# Interface mutations in a minibinder against a glyoxalase-like domain protein

Target, glyoxalase-like domain protein: MTSSAAVTAPVAPERIGQISVLVQDVERATAFYRDVLGLRFLFSAPPGLAFFDCGGVRLMLSRPEGESGGTSVLYYLVPDIRAAYDTLAARGVTFVDEPHLIARMPDHDLWMVFLRDSEGNTVGLMSEVRPPAPR

Starting binder: NEDEEIIEEFMEELYDALEEEYEDEDVTPDDLRDAMYDVLEDFADENGLDFEPDPDDPLARKIHKVAVMINIYFLGKLARR

The two are predicted to dock like this:
Amino acid sequence: MTSSAAVTAPVAPERIGQISVLVQDVERATAFYRDVLGLRFLFSAPPGLAFFDCGGVRLMLSRPEGESGGTSVLYYLVPDIRAAYDTLAARGVTFVDEPHLIARMPDHDLWMVFLRDSEGNTVGLMSEVRPPAPR
Amino acid sequence: NEDEEIIEEFMEELYDALEEEYEDEDVTPDDLRDAMYDVLEDFADENGLDFEPDPDDPLARKIHKVAVMINIYFLGKLARR
């Protein structure tokens, strides 16, 4: 009787947490995003990663590993990653994996899962899971 | 300056370790996470750092953040496989 409610429940992405952009030349792109667009540079990681912050959204630049696919991966922050996973799976979405713990941060556990959209693009979901407030 | 050199050394060691894990055809997200923490723990021992989840040491906090950001890069690569 109530199983259809899980299919229609909102996933409720709150914001984009990270954007990954594939670029041909990370140094040239770093100069563009830093000096032309004015994004706040965070750091470079060898051999070819660069990270920026834009209003709390992390931008990562990296080289393609082959010639497949689109140029960007979007990571959406959702309030409850297990609920989002269950709801989207019930809607027939293809997942690459199941929600998994990335890291224990000082104020939350960071969780992630990947899925394929209707076009075959890889999309990330992220959740910052905080412990319940003590009573 | 000295903190920057330590962070750069860490990033190189971490990247190499995660790349090696990633080359395993059967690698999982848990394997990558565990490898990240192994590198963090070894680096902490070698450099006298404490990587508890909320350390007082700003260098340790930054190294942990950098590690997580690099690990997410490898998770994205794995997901696109």
């Amino acid at each position: 009787m109530t199983s259809s409610a899980a299919v229609t429940a909102p996933v409720a992405p709150e914001r984009i947490g990270q954007i990954s952009v594939l670029v041909q030349d990370v140094e040239r792109a770093t100069a563009f995003y830093r000096d032309v667009l004015g994004l706040r540079f965070l750091f470079s990681a060898p051999p070819g990663l660069a990270f920026f912050d834009c209003g709390g959204v992390r931008l990562m630049l990296s080289r393609p590993e082959g010639e497949s696919g689109g140029t960007s991966v979007l990571y959406y922050l959702v309030p409850d990653i297990r609920a989002a996973y269950d709801t989207l799976a019930a809607r027939g979405v293809t997942f690459v994996d199941e929600p998994h713990l990335i890291a224990r941060m000082p104020d939350h556990d960071l969780w992630m899962v990947f899925l394929r959209d209707s076009e075959g693009n890889t999309v990330g979901l992220m959740s910052e899971v905080r412990p319940p407030a003590p009573r | 300056n000295e903190d920057e050199e330590i962070i750069e050394e860490f990033m190189e060691e971490l990247y190499d370790a995660l790349e090696e894990e990633y080359e395993d055809e059967d690698v999982t997200p848990d394997d990558l996470r565990d490898a990240m923490y192994d590198v963090l723990e070894d680096f902490a021992d070698e450099n006298g750092l404490d990587f508890e989840p909320d350390p007082d040491d700003p260098l340790a906090r930054k190294i942990h953040k950098v590690a997580v950001m690099i690990n997410i890069y490898f998770l994205g690569k794995l997901a696109r496989r």

Every structure and binding outcome described here was predicted by computation rather than measured.

## 1. M11I/L75Q

The M11I/L75Q variant was predicted to gain affinity over the starting binder and became the current lead. In helix 1, I11 kept target F43 and A45 but released S44 and P46. In helix 3, Q75 still lay against target I102 and F114 and added a hydrogen bond to H100, while binder N71 gained one to the target I102 backbone. These bonds may have helped, but neither mutation was tested alone.

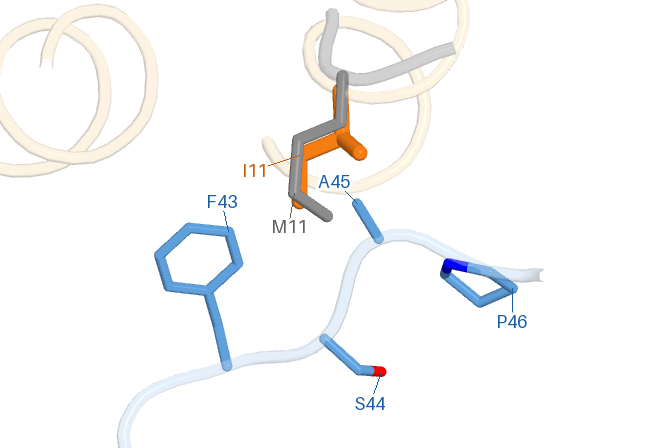
M11I beside target F43, S44, A45 and P46, with the old side chain gray, the new one orange and target residues blue. Throughout, dashed lines are the polar contacts of just the one model drawn; the text counts only contacts that most of the models share.

## 2. R33K

R33K left the binder's predicted hold on the target about as it was, and the current lead stood. In helix 2, lysine preserved the packing against target L101 and I102 but lost the hydrogen bond to the L101 backbone, suggesting that this bond mattered little.

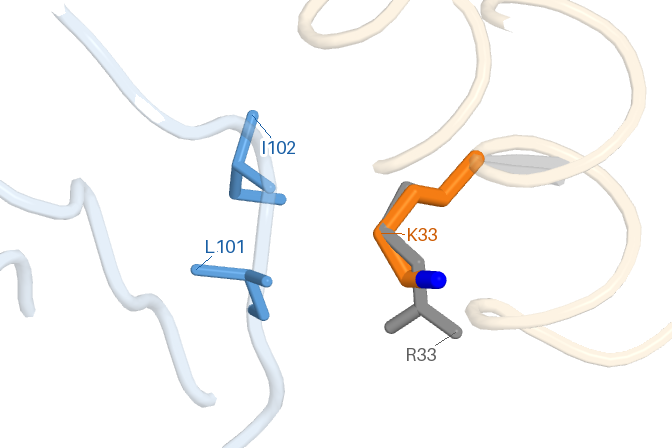
R33K beside target L101 and I102.

## 3. M69E

For M69E, the prediction was essentially no difference, and methionine was retained. In helix 3, glutamate met the same target residues, F43, F51 and R58, and added a salt bridge to R58. The cost of placing a charge beside aromatic rings may have offset that pairing.

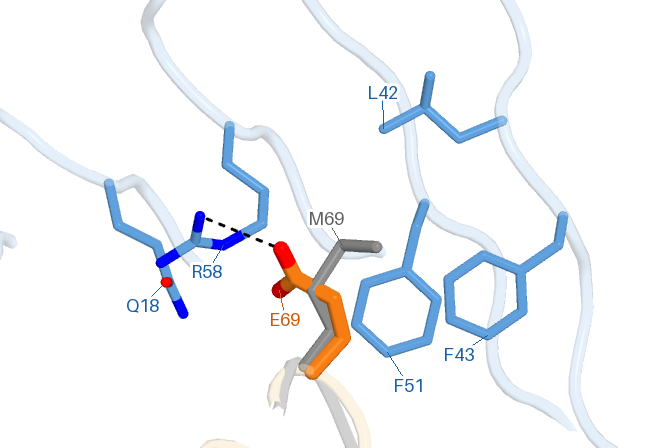
M69E with target F43, F51 and R58.

## 4. D30S/R80Y

The D30S/R80Y variant was predicted to lose affinity and was dropped. In helix 2, S30 gave up a marginal contact with target H100. Near the end of helix 3, Y80 kept target T122 and also reached V73. These contacts did not explain the loss.

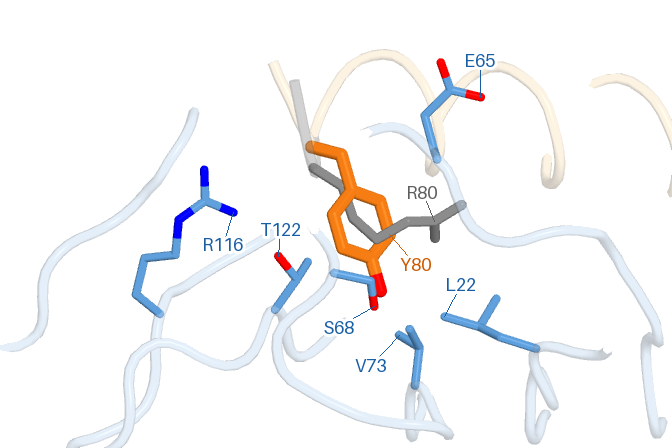
R80Y with target S68, V73 and T122.

## 5. Q75D

Q75D tightened the modelled hold and entered the current lead. Aspartate kept the hydrogen bond to target H100 and the contact with I102, and it rested against H100 in place of F114. A short carboxylate may have suited the histidine well enough to outweigh the nearby negative charge of target D97.

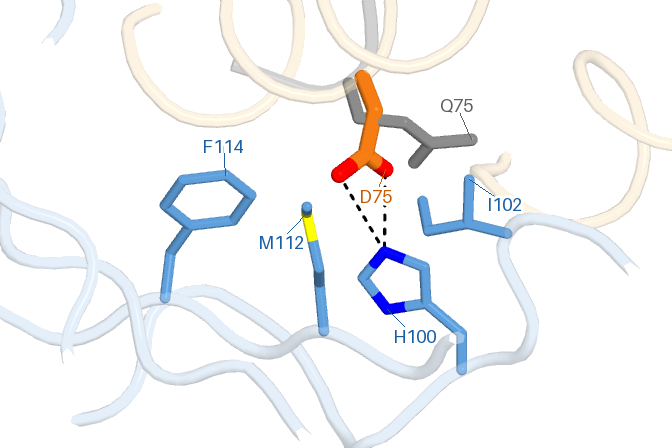
Q75D with target H100, I102 and F114.

## 6. K62H/A79M

For K62H/A79M, the prediction was much weaker binding, and neither helix 3 mutation was kept. H62 lost a glancing contact with target L42. M79 touched target V96 as well as F114, but its backbone no longer hydrogen-bonded to R116. The larger side chain may have displaced the helix end, although its effect was not isolated.

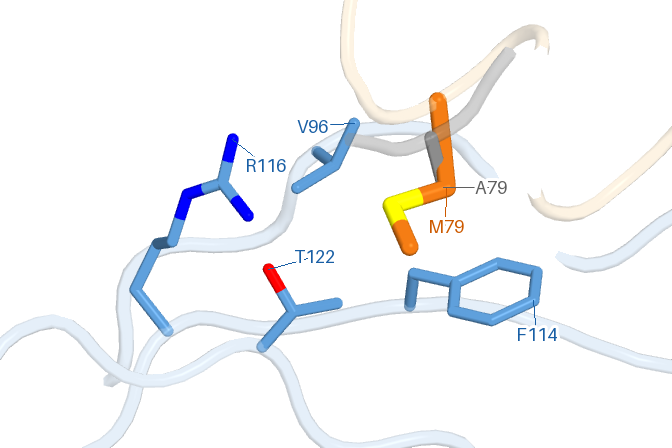
A79M with target V96, F114 and R116.

## 7. M69L/N71L/Y73R

The M69L/N71L/Y73R variant was predicted to gain affinity and became the current lead. L69 kept target F43, F51 and R58, and L71 exchanged a hydrogen bond to the target I102 backbone for packing against that residue. R73, also in helix 3, lay along target L49, M60 and S62 as tyrosine had, adding a hydrogen bond to the R63 backbone and a salt bridge with E67. Binder R80 also gained contact with target E67 and hydrogen bonds to S68. Better anchoring of this acidic loop was a plausible cause, but the mutations were not separated.

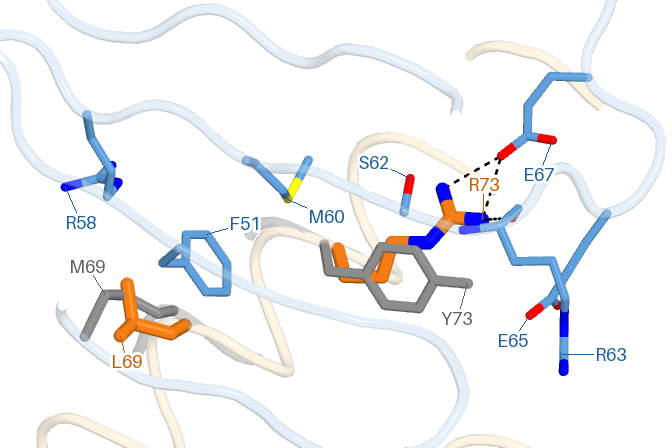
Y73R and M69L with target F51, R58, M60, R63 and E67.

## 8. R33K/V68L/K77A

R33K/V68L/K77A left the predicted hold far looser and was discarded. K33 retained only its packing against target L101. In helix 3, L68 added target I102 and L110 to A103 and M105, while A77 forfeited a salt bridge with target E65. Binder H64 also lost target M105. Since R33K had been tolerated in step 2, crowding at binder position 68 or the missing salt bridge seemed likelier causes.

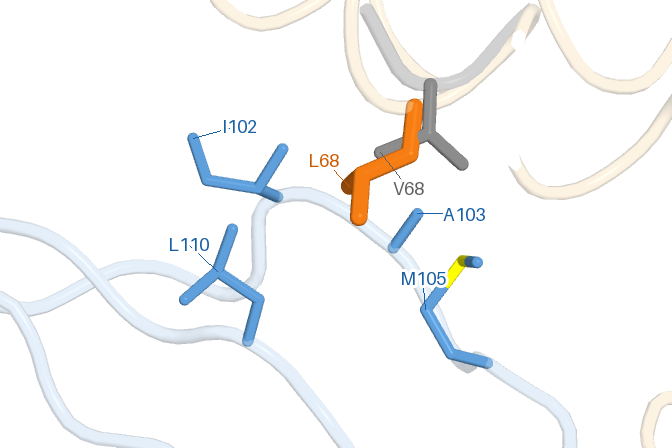
V68L with target I102, A103, M105 and L110.

## 9. Y37F/H64R/I70L

For Y37F/H64R/I70L, computed binding was worse, and the current lead stood. Lacking a hydroxyl, F37 in helix 2 lost the hydrogen bond to the target R104 backbone. In helix 3, R64 kept its own bond to that backbone but released target M105, and L70 left target F43 and A45, only grazing L49. Any of these losses could have contributed.

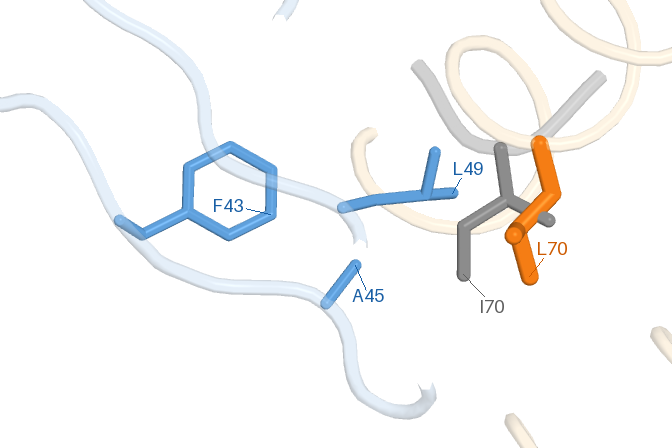
I70L with target F43, A45 and L49.

## 10. L69F/R73Y/D75Q

The L69F/R73Y/D75Q variant was predicted to lose considerable affinity and was not kept. F69 met the same target residues as leucine. Y73 lost the polar links to target R63 and E67, and binder R80 lost part of its attachment to that loop. Q75 still bonded to target H100 but reversed step 5. The two reversions offered a reasonable explanation, though the bulk of F69 may also have counted.

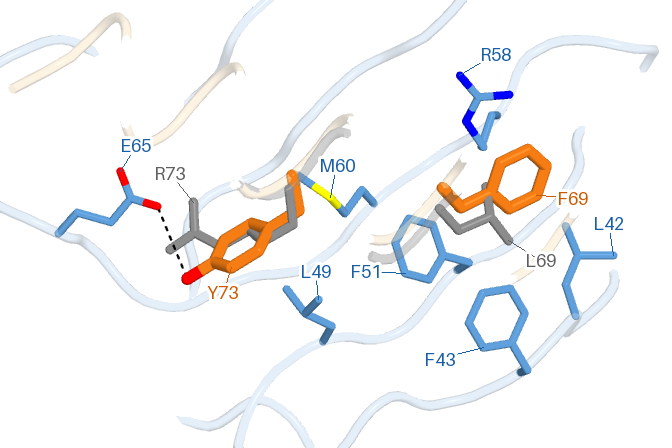
R73Y and L69F with target F43, L49, F51, R58 and M60.

## 11. I11L/Y37R/I72V

I11L/Y37R/I72V greatly loosened the modelled hold, leaving the current lead unchanged. L11 touched target A45 instead of F43, and R37 lost the bond to the target R104 backbone, possibly disfavored near another arginine. In helix 3, V72 still reached target M112, but with a smaller side chain. The share of each mutation remained unresolved.

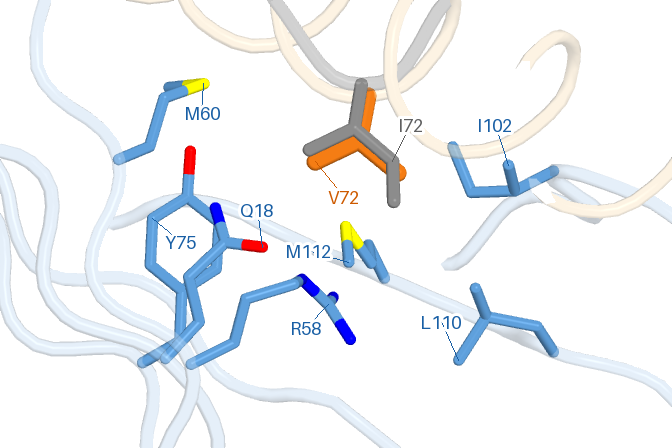
I72V with target M60, Y75 and M112.

## 12. D75V

For D75V, the prediction was weaker binding, and aspartate stayed. Valine lay against target H100, I102 and F114 but could not hydrogen-bond to H100. This single mutation suggested that the polar interaction was worth more than added hydrophobic contact.

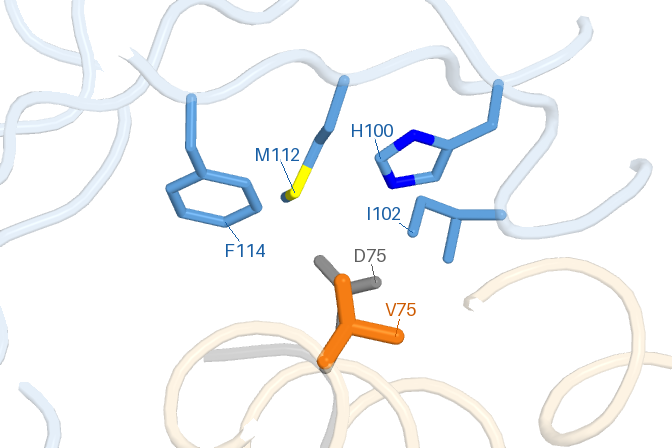
D75V with target H100, I102 and F114.

## 13. Y37E/V66S/I72H

The Y37E/V66S/I72H variant was predicted to lose a great deal of affinity and was rejected. In the current lead, Y37 bonded to the target R104 backbone, while V66 and I72 in helix 3 touched target F43 and M112, respectively. The variant could not be placed reliably on the target, so its contacts were unknown. Polar side chains may have been poorly suited to the hydrophobic face of helix 3.

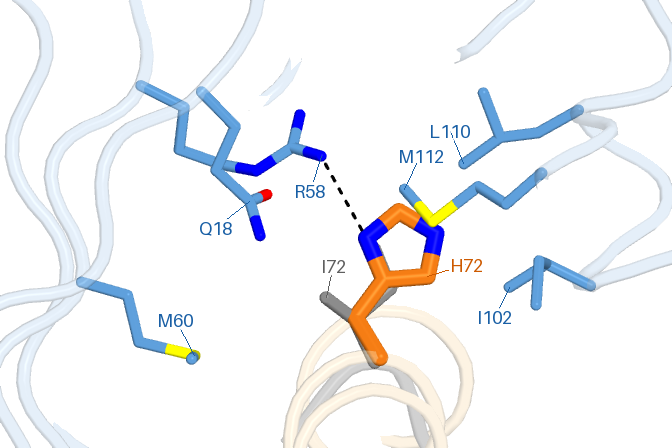
I72H with target M60, L110 and M112.

## 14. E52I/R73H/K77L

E52I/R73H/K77L left the computed hold far looser and was not carried forward. I52, in a binder loop, lost only a faint contact with target R104. H73 kept target L49 and M60 but no longer reached S62, R63 or E67, and L77 lost the salt bridge to target E65. Binder R80 also lost its hydrogen bonds to target S68. Together, these changes pointed to release of the acidic loop.

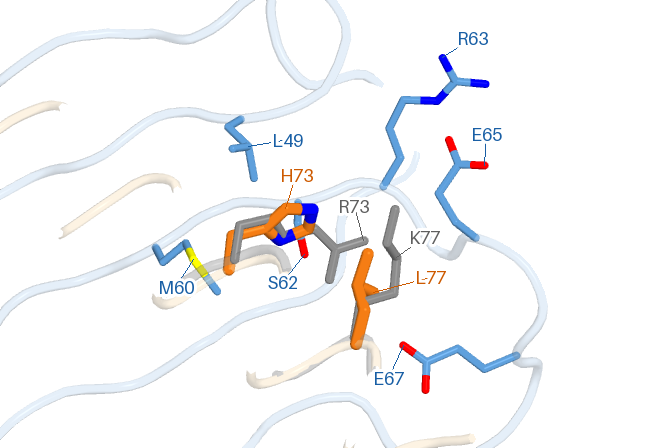
R73H and K77L with target L49, M60, E65 and E67.

## 15. D30S

For D30S, predicted binding showed no appreciable difference, and the current lead stood. Serine again lost the slight contact with target H100. This implicated R80Y in the loss at step 4, although that comparison used an earlier lead.

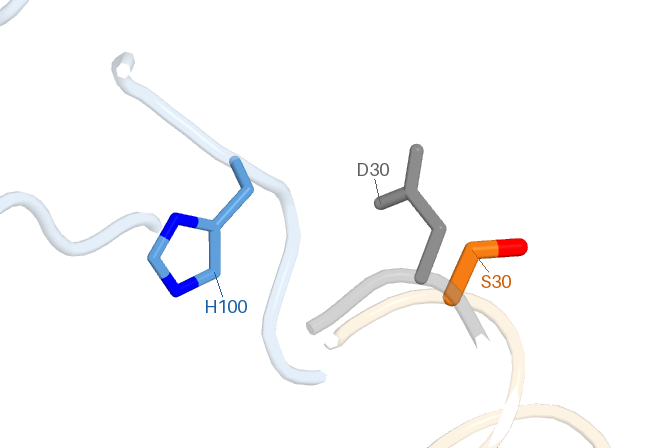
D30S beside target H100.

## 16. R73A/D75H/R80Q

The R73A/D75H/R80Q variant was predicted to bind much more weakly and was set aside. A73 retained only target L49 and M60, and H75 touched target H100 without a hydrogen bond. Q80 exchanged the hydrogen bonds to target S68 and G70 for one to the E65 backbone. New contacts from binder Y15 to target P47 and G48 apparently did not compensate.

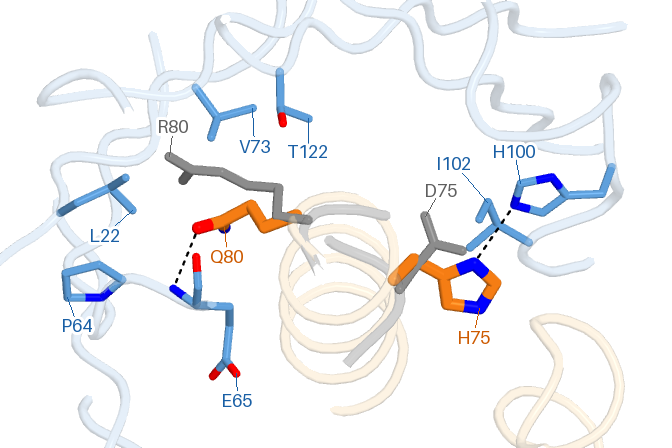
R80Q and D75H with target L22, E65, H100, I102 and T122.

## Final design and target preferences

The best design came from step 7 and carried M11I/M69L/N71L/Y73R/L75D relative to the start. Its predicted binding was far better than that of the starting binder, and its interface was modelled with confidence.

Final binder: NEDEEIIEEFIEELYDALEEEYEDEDVTPDDLRDAMYDVLEDFADENGLDFEPDPDDPLARKIHKVAVLILIRFDGKLARR

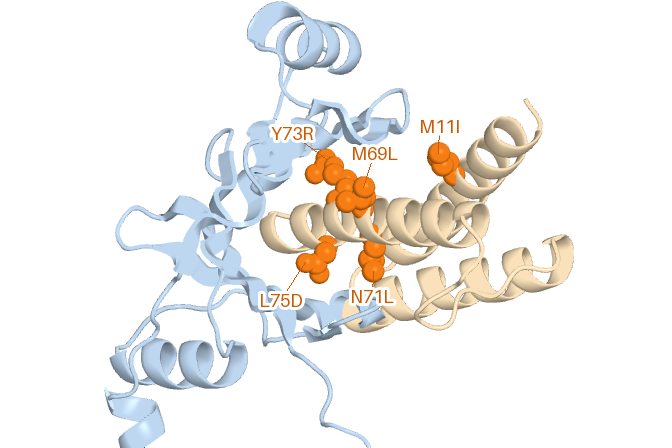
The final complex, with the target pale blue, the binder pale orange and side chains that differ from the start as orange spheres.

The predictions favored a hydrophobic face on binder helix 3 laid across the target's strands. Binder V66, L69 and I70, joined by I11, gathered around target F43, while binder V68, L71 and I72 covered target I102, A103, M105 and M112. Binder position 69 tolerated glutamate, but variants that resized, reshaped or added polarity at 66, 68, 70 or 72, or enlarged A79, fared worse, always alongside other mutations.

Around this core, the predictions favored specific polar partners. Aspartate at binder position 75, hydrogen-bonded to target H100, had the most direct support, outperforming both glutamine and valine. Long basic side chains at binder positions 73, 77 and 80 suited the target loop from R63 to G70, and binder Y37 and H64 secured the target R104 backbone. Binder positions 30 and 33 were more permissive. The predictions argued against removing the positive charges facing the loop, or trading the hydrogen bond to target H100 for extra hydrophobic packing.